# Nanobody mutations at the surface of an Aeromonas HNH domain protein

The site on this HNH domain-containing protein from Aeromonas mixes a loop rich in aromatic and small polar residues with helices bearing arginine, lysine and glutamine. A binder has to cover the nonpolar surfaces while compensating the polar groups for the water they lose. None of the binders here has been made or assayed, and all structures and binding effects are predictions.

Target sequence: MGNIAKQRHQAAVRQSFHCFYCGLPMWEASPAALMQQYRLTPAEARLLQCTGEHLQPRGEGGSNQTVNIVAACRHCNGTRHKTPKVLSPEQYQKKVRARVGKGGWFPKGITSKVKGNKTNGV

Starting nanobody (VHH): EVQLVESGGGVVQPGRSLRLSCAASGFTFSEYYMHWVRQAPGKGLEWIGNIGVFGLTDYNPSLKSLVTISRDDSTNTLYLQMNSLRAEDTAIYYCARLGPGGIGLTRGSPGDYWGKGTLVTVSS

Backbone model:
């Protein structure tokens, strides 16, 4: 619990509690404030739960990496783990941001509620 | 001590462009998401956008066509480019390093760091 959860929290702090991949806001302890602010359903809020995402360090045996864990929402982290990781974290981030910008990636409605825009997905 | 100092504000005519700067010190700037927020006279805070550690930006959709956020990690400087300025863009512009309270849109929450702001007045 301690090391990974601590690193996740520290990453979330650096990220202003926004997902490393999609850029949407996340919650850690309770979704209540996020749900109230953006009028999210519990199911929508669950997708925005803050989780830890392990970056694979270049120095695999080395401990010189300064950043090893980023904070990612449940949806982005879960989706990345469903398929073989052929994209680097940065390449995956760019892919996710592009799809979010087109109104995809999330179930319809979440992005528009959080960003105040209706998606133009089609 | 975390310090954020905005500059580049002033009086500009409608239709013109303006670039604001924010000098950051007291923390590892390159590791943090940075934000621009503005407050028009007598109005609440309006989030403009942010920029992450790989330089990817995210914007308030109502302002996306008017603004561009960039950063220079070698000089610890955050930038806001504003184009086609209108009278309604008159505001105090703040750069900020926002913590968990930032999602509640509450200025001065623990873990939030704000500059003093720079005034932009769009007037003929």
């Amino acid at each position: 619990m301690g090391n990974i959860a601590k690193q996740r929290h520290q990453a979330a702090v650096r990220q202003s509690f926004h997902c490393f991949y999609c850029g949407l806001p996340m919650w850690e302890a309770s979704p209540a404030a996020l749900m109230q602010q953006y009028r999210l359903t519990p199911a929508e809020a669950r997708l925005l739960q803050c989780t830890g995402e392990h970056l694979q360090p270049r120095g695999e045996g080395g401990s010189n990496q300064t950043v090893n864990i980023v904070a990612a929402c449940r949806h982005c982290n879960g989706t990345r783990h469903k398929t073989p990781k052929v994209l680097s974290p940065e390449q995956y981030q760019k892919k996710v941001r592009a799809r979010v910008g087109k109104g995809g990636w999330f179930p319809k409605g979440i992005t528009s509620k959080v960003k105040g825009n209706k998606t133009n997905g089609v | 001590e975390v310090q954020l100092v905005e500059s580049g504000g002033g009086v500009v005519q409608p239709g013109r462009s303006l670039r604001l700067s924010c000098a950051a010190s007291g923390f590892t700037f390159s590791e943090y998401y940075m934000h621009w927020v503005r407050q028009a006279p007598g109005k609440g805070l309006e989030w403009i956008g942010n920029i992450g550690v790989f330089g990817l930006t995210d914007y308030n959709p109502s302002l996306k066509s008017l603004v561009t956020i960039s950063r220079d990690d070698s000089t610890n400087t955050l930038y806001l480019q504003m184009n086609s300025l209108r009278a309604e863009d008159t505001a105090i512009y703040y750069c900020a390093r926002l913590g968990p309270g930032g999602i509640g849109l509450t200025r001065g929450s623990p873990g939030d760091y704000w500059g003093k702001g720079t005034l932009v007045t769009v007037s003929s």

Numbering is sequential along each chain and follows no antibody scheme. Mutations are always in the binder, and each variant is compared with the parent, the best design up to that point.

## CDR1 and CDR2 contacts

Y33H changes a CDR1 tyrosine that rests against target Q15 and shares a backbone hydrogen bond with target R14. In this variant, the predicted association with the target is weaker than in the parent. No reliable pose emerges, but the smaller, more polar ring may offer too little packing surface.

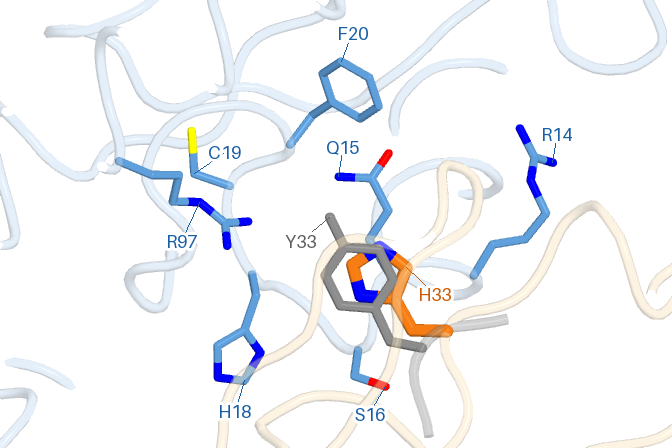
Y33H near target R14, Q15 and F20, with the old side chain gray, the new one orange and target residues blue. The close-ups each come from a single predicted structure, whose polar contacts are dashed; the discussion ignores those that don't recur across predictions.

D58N removes the charge from a CDR2 aspartate that forms a salt bridge with target K115. Versus the parent, this variant is probably a much weaker binder. Its placement is uncertain, so it is only an inference that this particular parent relies on the charge pair.

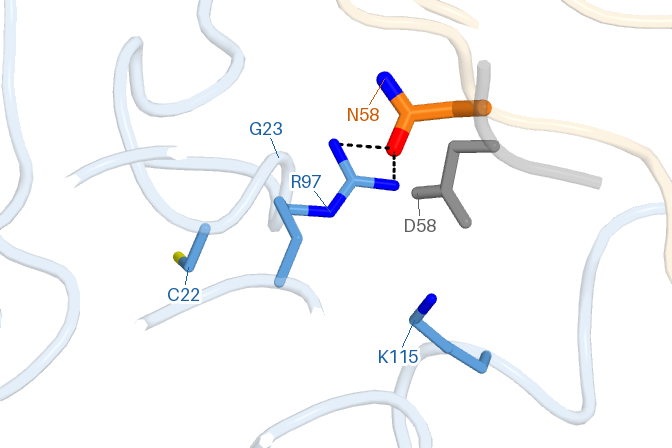
D58N with target G23, R97 and K115.

V53Y and D58Y put tyrosines at a CDR2 position that grazes target F20 and at the one paired with target K115. Placed in the parent, they shift predicted binding very unfavorably. No dependable pose shows whether added bulk or lost charge is responsible.

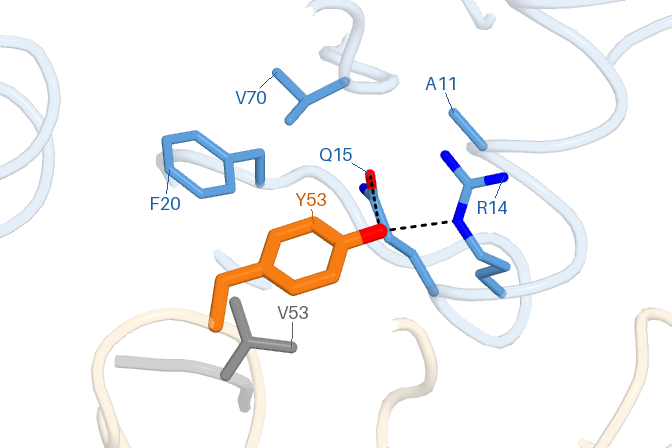
V53Y with target R14, Q15 and F20.

## Around the target's aromatic loop

P100G removes a CDR3 proline ring that lies against target F17. This mutation within the binding region is predicted to favor binding, and the variant becomes the parent. G100 only skims target S16 and F17, but binder V53 now packs against target F20, binder I103 meets target A33, and binder D58 adds a salt bridge to target R97. Binder L56 loses target K94. In this background, a more flexible CDR3 may let other residues settle closer.

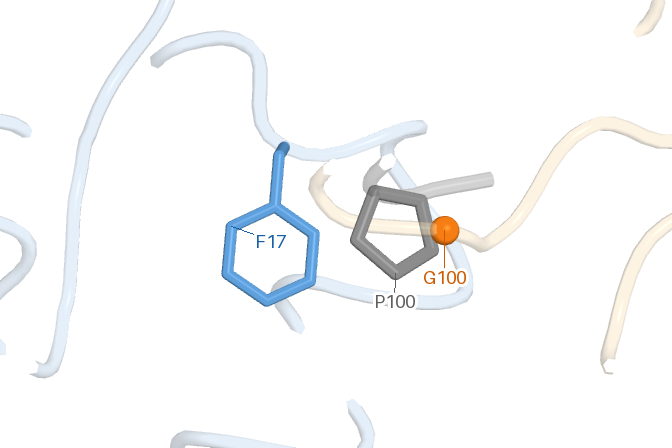
P100G beside target F17.

Y33W enlarges the ring lying on target Q15, while V53T adds a hydroxyl where valine meets target F20. If both are made, binding is likely to be better, and the pair is carried forward. W33 keeps the backbone bond to target R14 and spreads across target Q15, H18, F20 and G23. T53 hardly reaches target F20, and the contacts of binder D58 with target R97 and binder L98 with target V122 disappear. The broad indole plausibly outweighs these losses, although the two mutations are not separated.

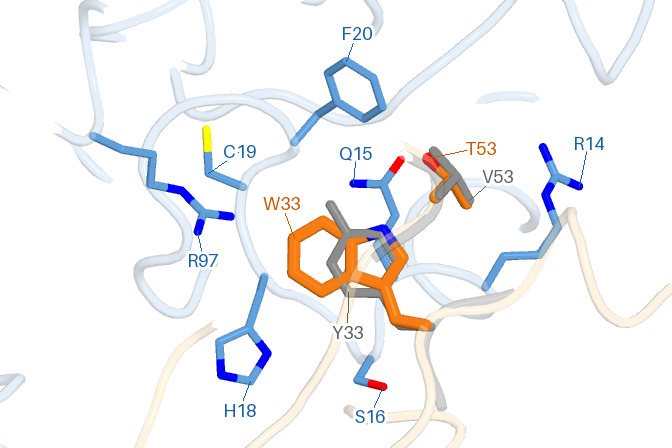
Y33W and V53T with target R14, Q15, H18 and F20.

Y32W replaces a CDR1 tyrosine leaning on target R14, and L98S shortens a CDR3 residue whose backbone hydrogen-bonds to target S16. Together they make predicted binding much weaker. The nanobody adopts a different pose, in which neither new residue keeps a steady hold on the target. Either mutation could be upsetting the original fit.

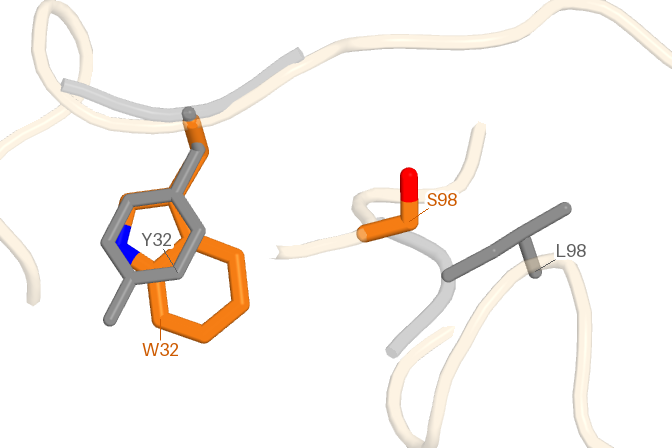
L98S and Y32W, with the old binder overlaid on the new pose and no target residue near enough to draw.

W33S removes the indole spanning target Q15, H18, F20 and G23. In this variant, the modelled association is far weaker than in the parent. Serine retains the backbone bond to target R14 but packs only against Q15, and a new contact between binder W47 and target V122 does not compensate. This single mutation suggests that broad side-chain coverage is what makes position 33 valuable.

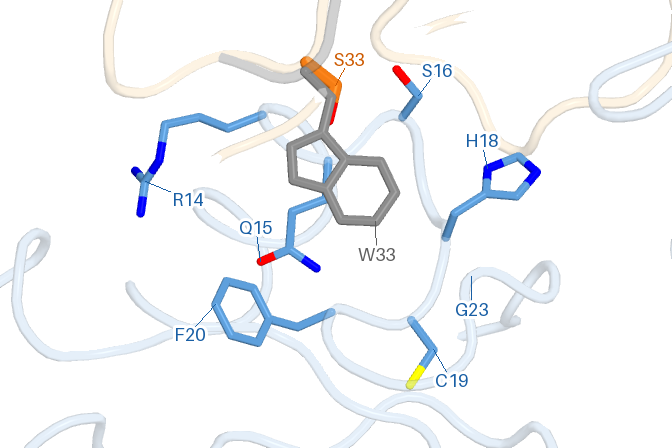
W33S with target Q15, H18, F20 and G23.

## CDR3 and the flanking contacts

G102V adds a branched side chain at a CDR3 position with no persistent target contact. Versus the parent, the variant is probably an equally good binder, and it is not kept. V102 touches target H18 and V122, binder D58 regains target R97, and binder I103 trades target A33 for Y38. The contacts do not explain why no gain follows.

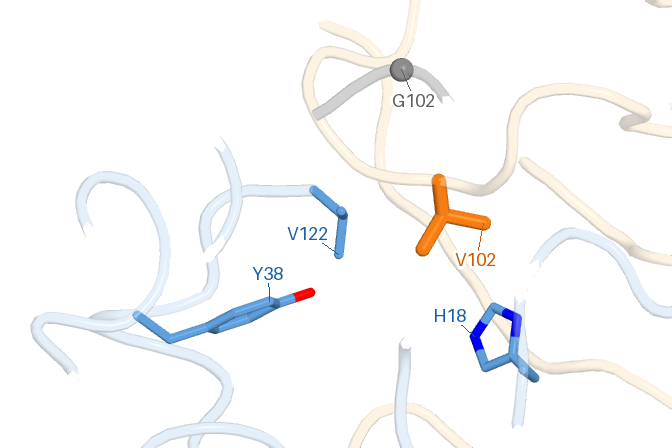
G102V with target H18, Y38 and V122, the old binder overlaid on the new pose.

F54Y adds a hydroxyl to a CDR2 ring lying against target F20, P89 and E90, while L98Q alters the residue whose backbone bonds to target S16. Introduced into the parent, they shift computed binding sharply for the worse. No trustworthy pose results. Both variants with a polar residue at position 98 fare badly, hinting that leucine supports CDR3, but each carries a second mutation.

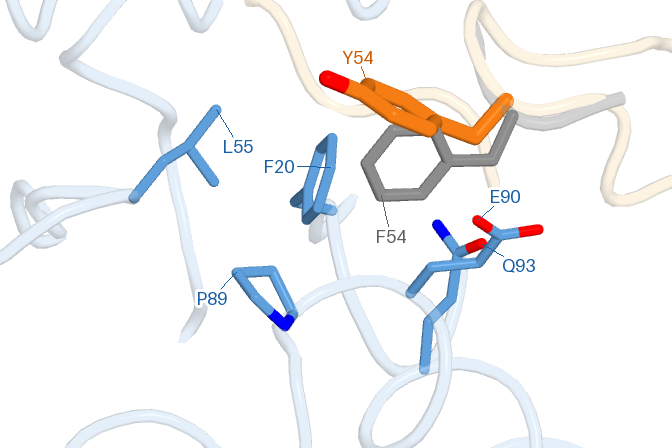
F54Y with target F20, P89, E90 and Q93, the variant overlaid on the earlier design's pose.

Y32R and D58S replace the tyrosine against target R14 and the aspartate paired with target K115. These mutations in the binding region are predicted to disfavor binding strongly. The complex cannot be modelled reliably. Both raise the binder's net charge near basic target residues, so electrostatics is a possible cause.

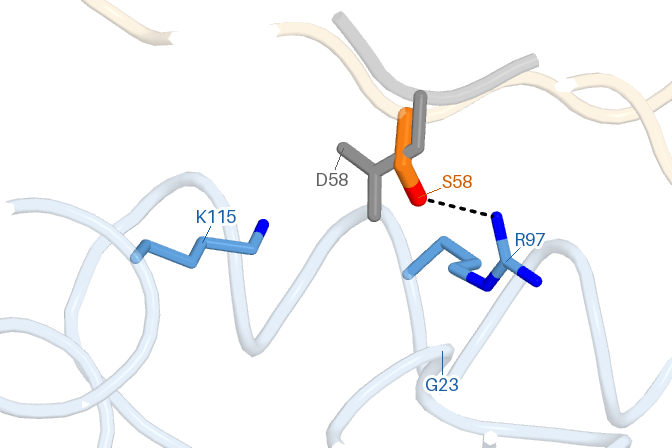
D58S with target G23, R97 and K115.

T57E changes a CDR2 residue that brushes target R97, and I103Y enlarges a CDR3 residue resting on target A33 and Q37. If both are made, binding is likely to be comparable, so the parent stays. E57 still only brushes target R97. Y103 contacts target P25, A33, L34, Q37 and Y38 and hydrogen-bonds to the backbones of target M26 and V122. The cost of ordering the loop, or an effect of E57, might cancel these additions.

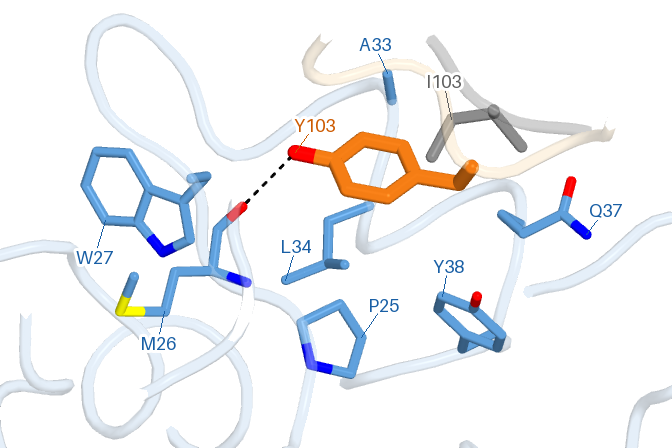
I103Y with target P25, M26, A33, L34, Q37 and Y38.

E31R reverses a CDR1 charge at the fringe of target R14, and G104E adds an acid where CDR3 grazes target Q37 and N120. The pair makes predicted binding essentially no different and is not retained. R31 packs against target V67 but sits near the like charge of target R14, while E104 meets target V122. The pose shifts, giving backbone bonds from binder L45 to target N120 and binder G101 to target S16, and moving binder I103 from target A33 to Y38. Repulsion may offset the new bonds.

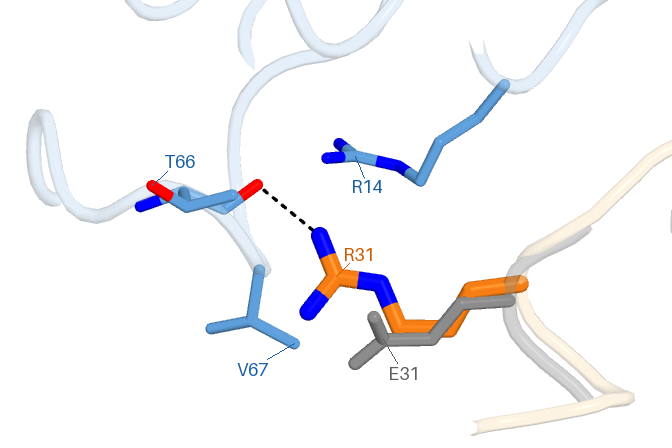
E31R with target R14, T66 and V67.

## CDR2 and the target's basic helices

D58Y replaces the salt-bridge partner of target K115, and G101I adds bulk where CDR3 lightly touches target F17. In this variant, the association is expected to be weaker than in the parent. Y58 lies against target R97 and K115, while I101 remains marginal to target F17. Aromatic packing may be a poor substitute for a small polar group, although isoleucine could also strain CDR3.

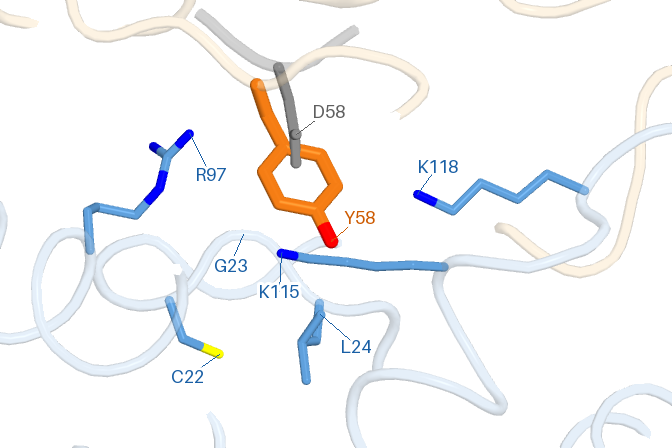
D58Y with target G23, R97, K115 and K118.

D58N again neutralizes the partner of target K115, now in a parent carrying W33, T53 and G100. Versus this parent, the variant is probably about as good a binder, and D58 stays. N58 hydrogen-bonds to the backbone of target G23. Binder T53 gains packing with target F20 and a backbone bond to target Q93, binder W47 reaches target V122, and binder W33 loses target F20. The same mutation is very costly in the starting design, so the need for this charge appears to depend on the surrounding interface.

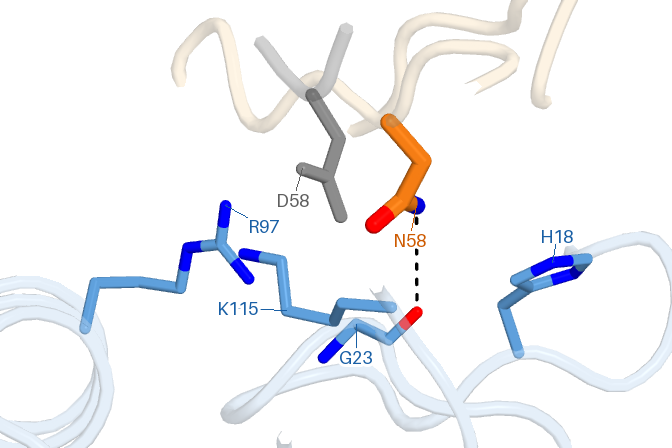
D58N with target H18, G23, R97 and K115.

F54N swaps the ring against target F20, P89 and E90 for a small amide, and G100P restores proline where glycine skims target S16 and F17. Placed in the parent, they shift predicted binding favorably, and both are kept. N54 hydrogen-bonds to target Q93, and P100 again rests on target F17. The pose shifts, bringing binder Y32 against target V13 and letting the backbone of binder L45 hydrogen-bond to target T119. The amide may permit a seating that suits proline, but neither mutation can be credited alone.

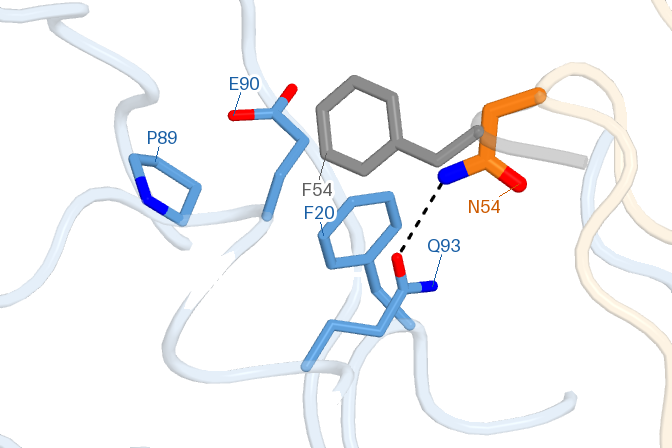
F54N with target F20, P89, E90 and Q93.

## The whole interface

The best design carries Y33W, V53T and F54N, with position 100 back to proline. It is predicted to bind far better than the start, and its interface is modelled with confidence.

Final sequence: EVQLVESGGGVVQPGRSLRLSCAASGFTFSEYWMHWVRQAPGKGLEWIGNIGTNGLTDYNPSLKSLVTISRDDSTNTLYLQMNSLRAEDTAIYYCARLGPGGIGLTRGSPGDYWGKGTLVTVSS

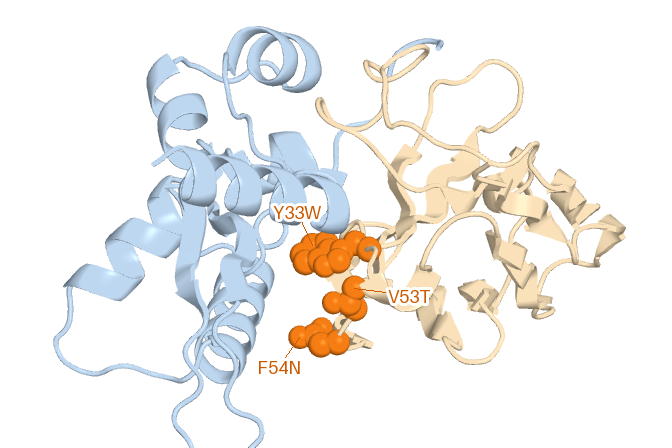
The final complex, with the target pale blue, the binder pale orange and side chains that differ from the start as orange spheres.

At the target's aromatic loop, the predictions favor a large aromatic at binder position 33, with tryptophan covering target Q15, H18 and F20. Around it, binder Y32 lies on target V13 and R14, binder H35 and the L98 backbone hydrogen-bond to target S16, and binder P100 meets target F17.

In CDR2, they favor T53 alongside W33, an amide at 54 facing target Q93 when paired with P100, and a small polar residue at 58. Aspartate, which pairs with target K115, is the safer choice there, since asparagine is tolerated in only one background. Binder L56 packs against target Q93 and R97. The framework adds contacts that no variant mutates: L45 with target T119 and V122, E46 with target K118, and W47, N60 and P61 with target K115.

The predictions argue against shrinking binder position 33. Less certainly, because the evidence comes from paired mutations, they disfavor tyrosine at 58, polar residues at 98 and replacing Y32. Larger side chains at binder positions 102 to 104 add contacts without a predicted gain in binding.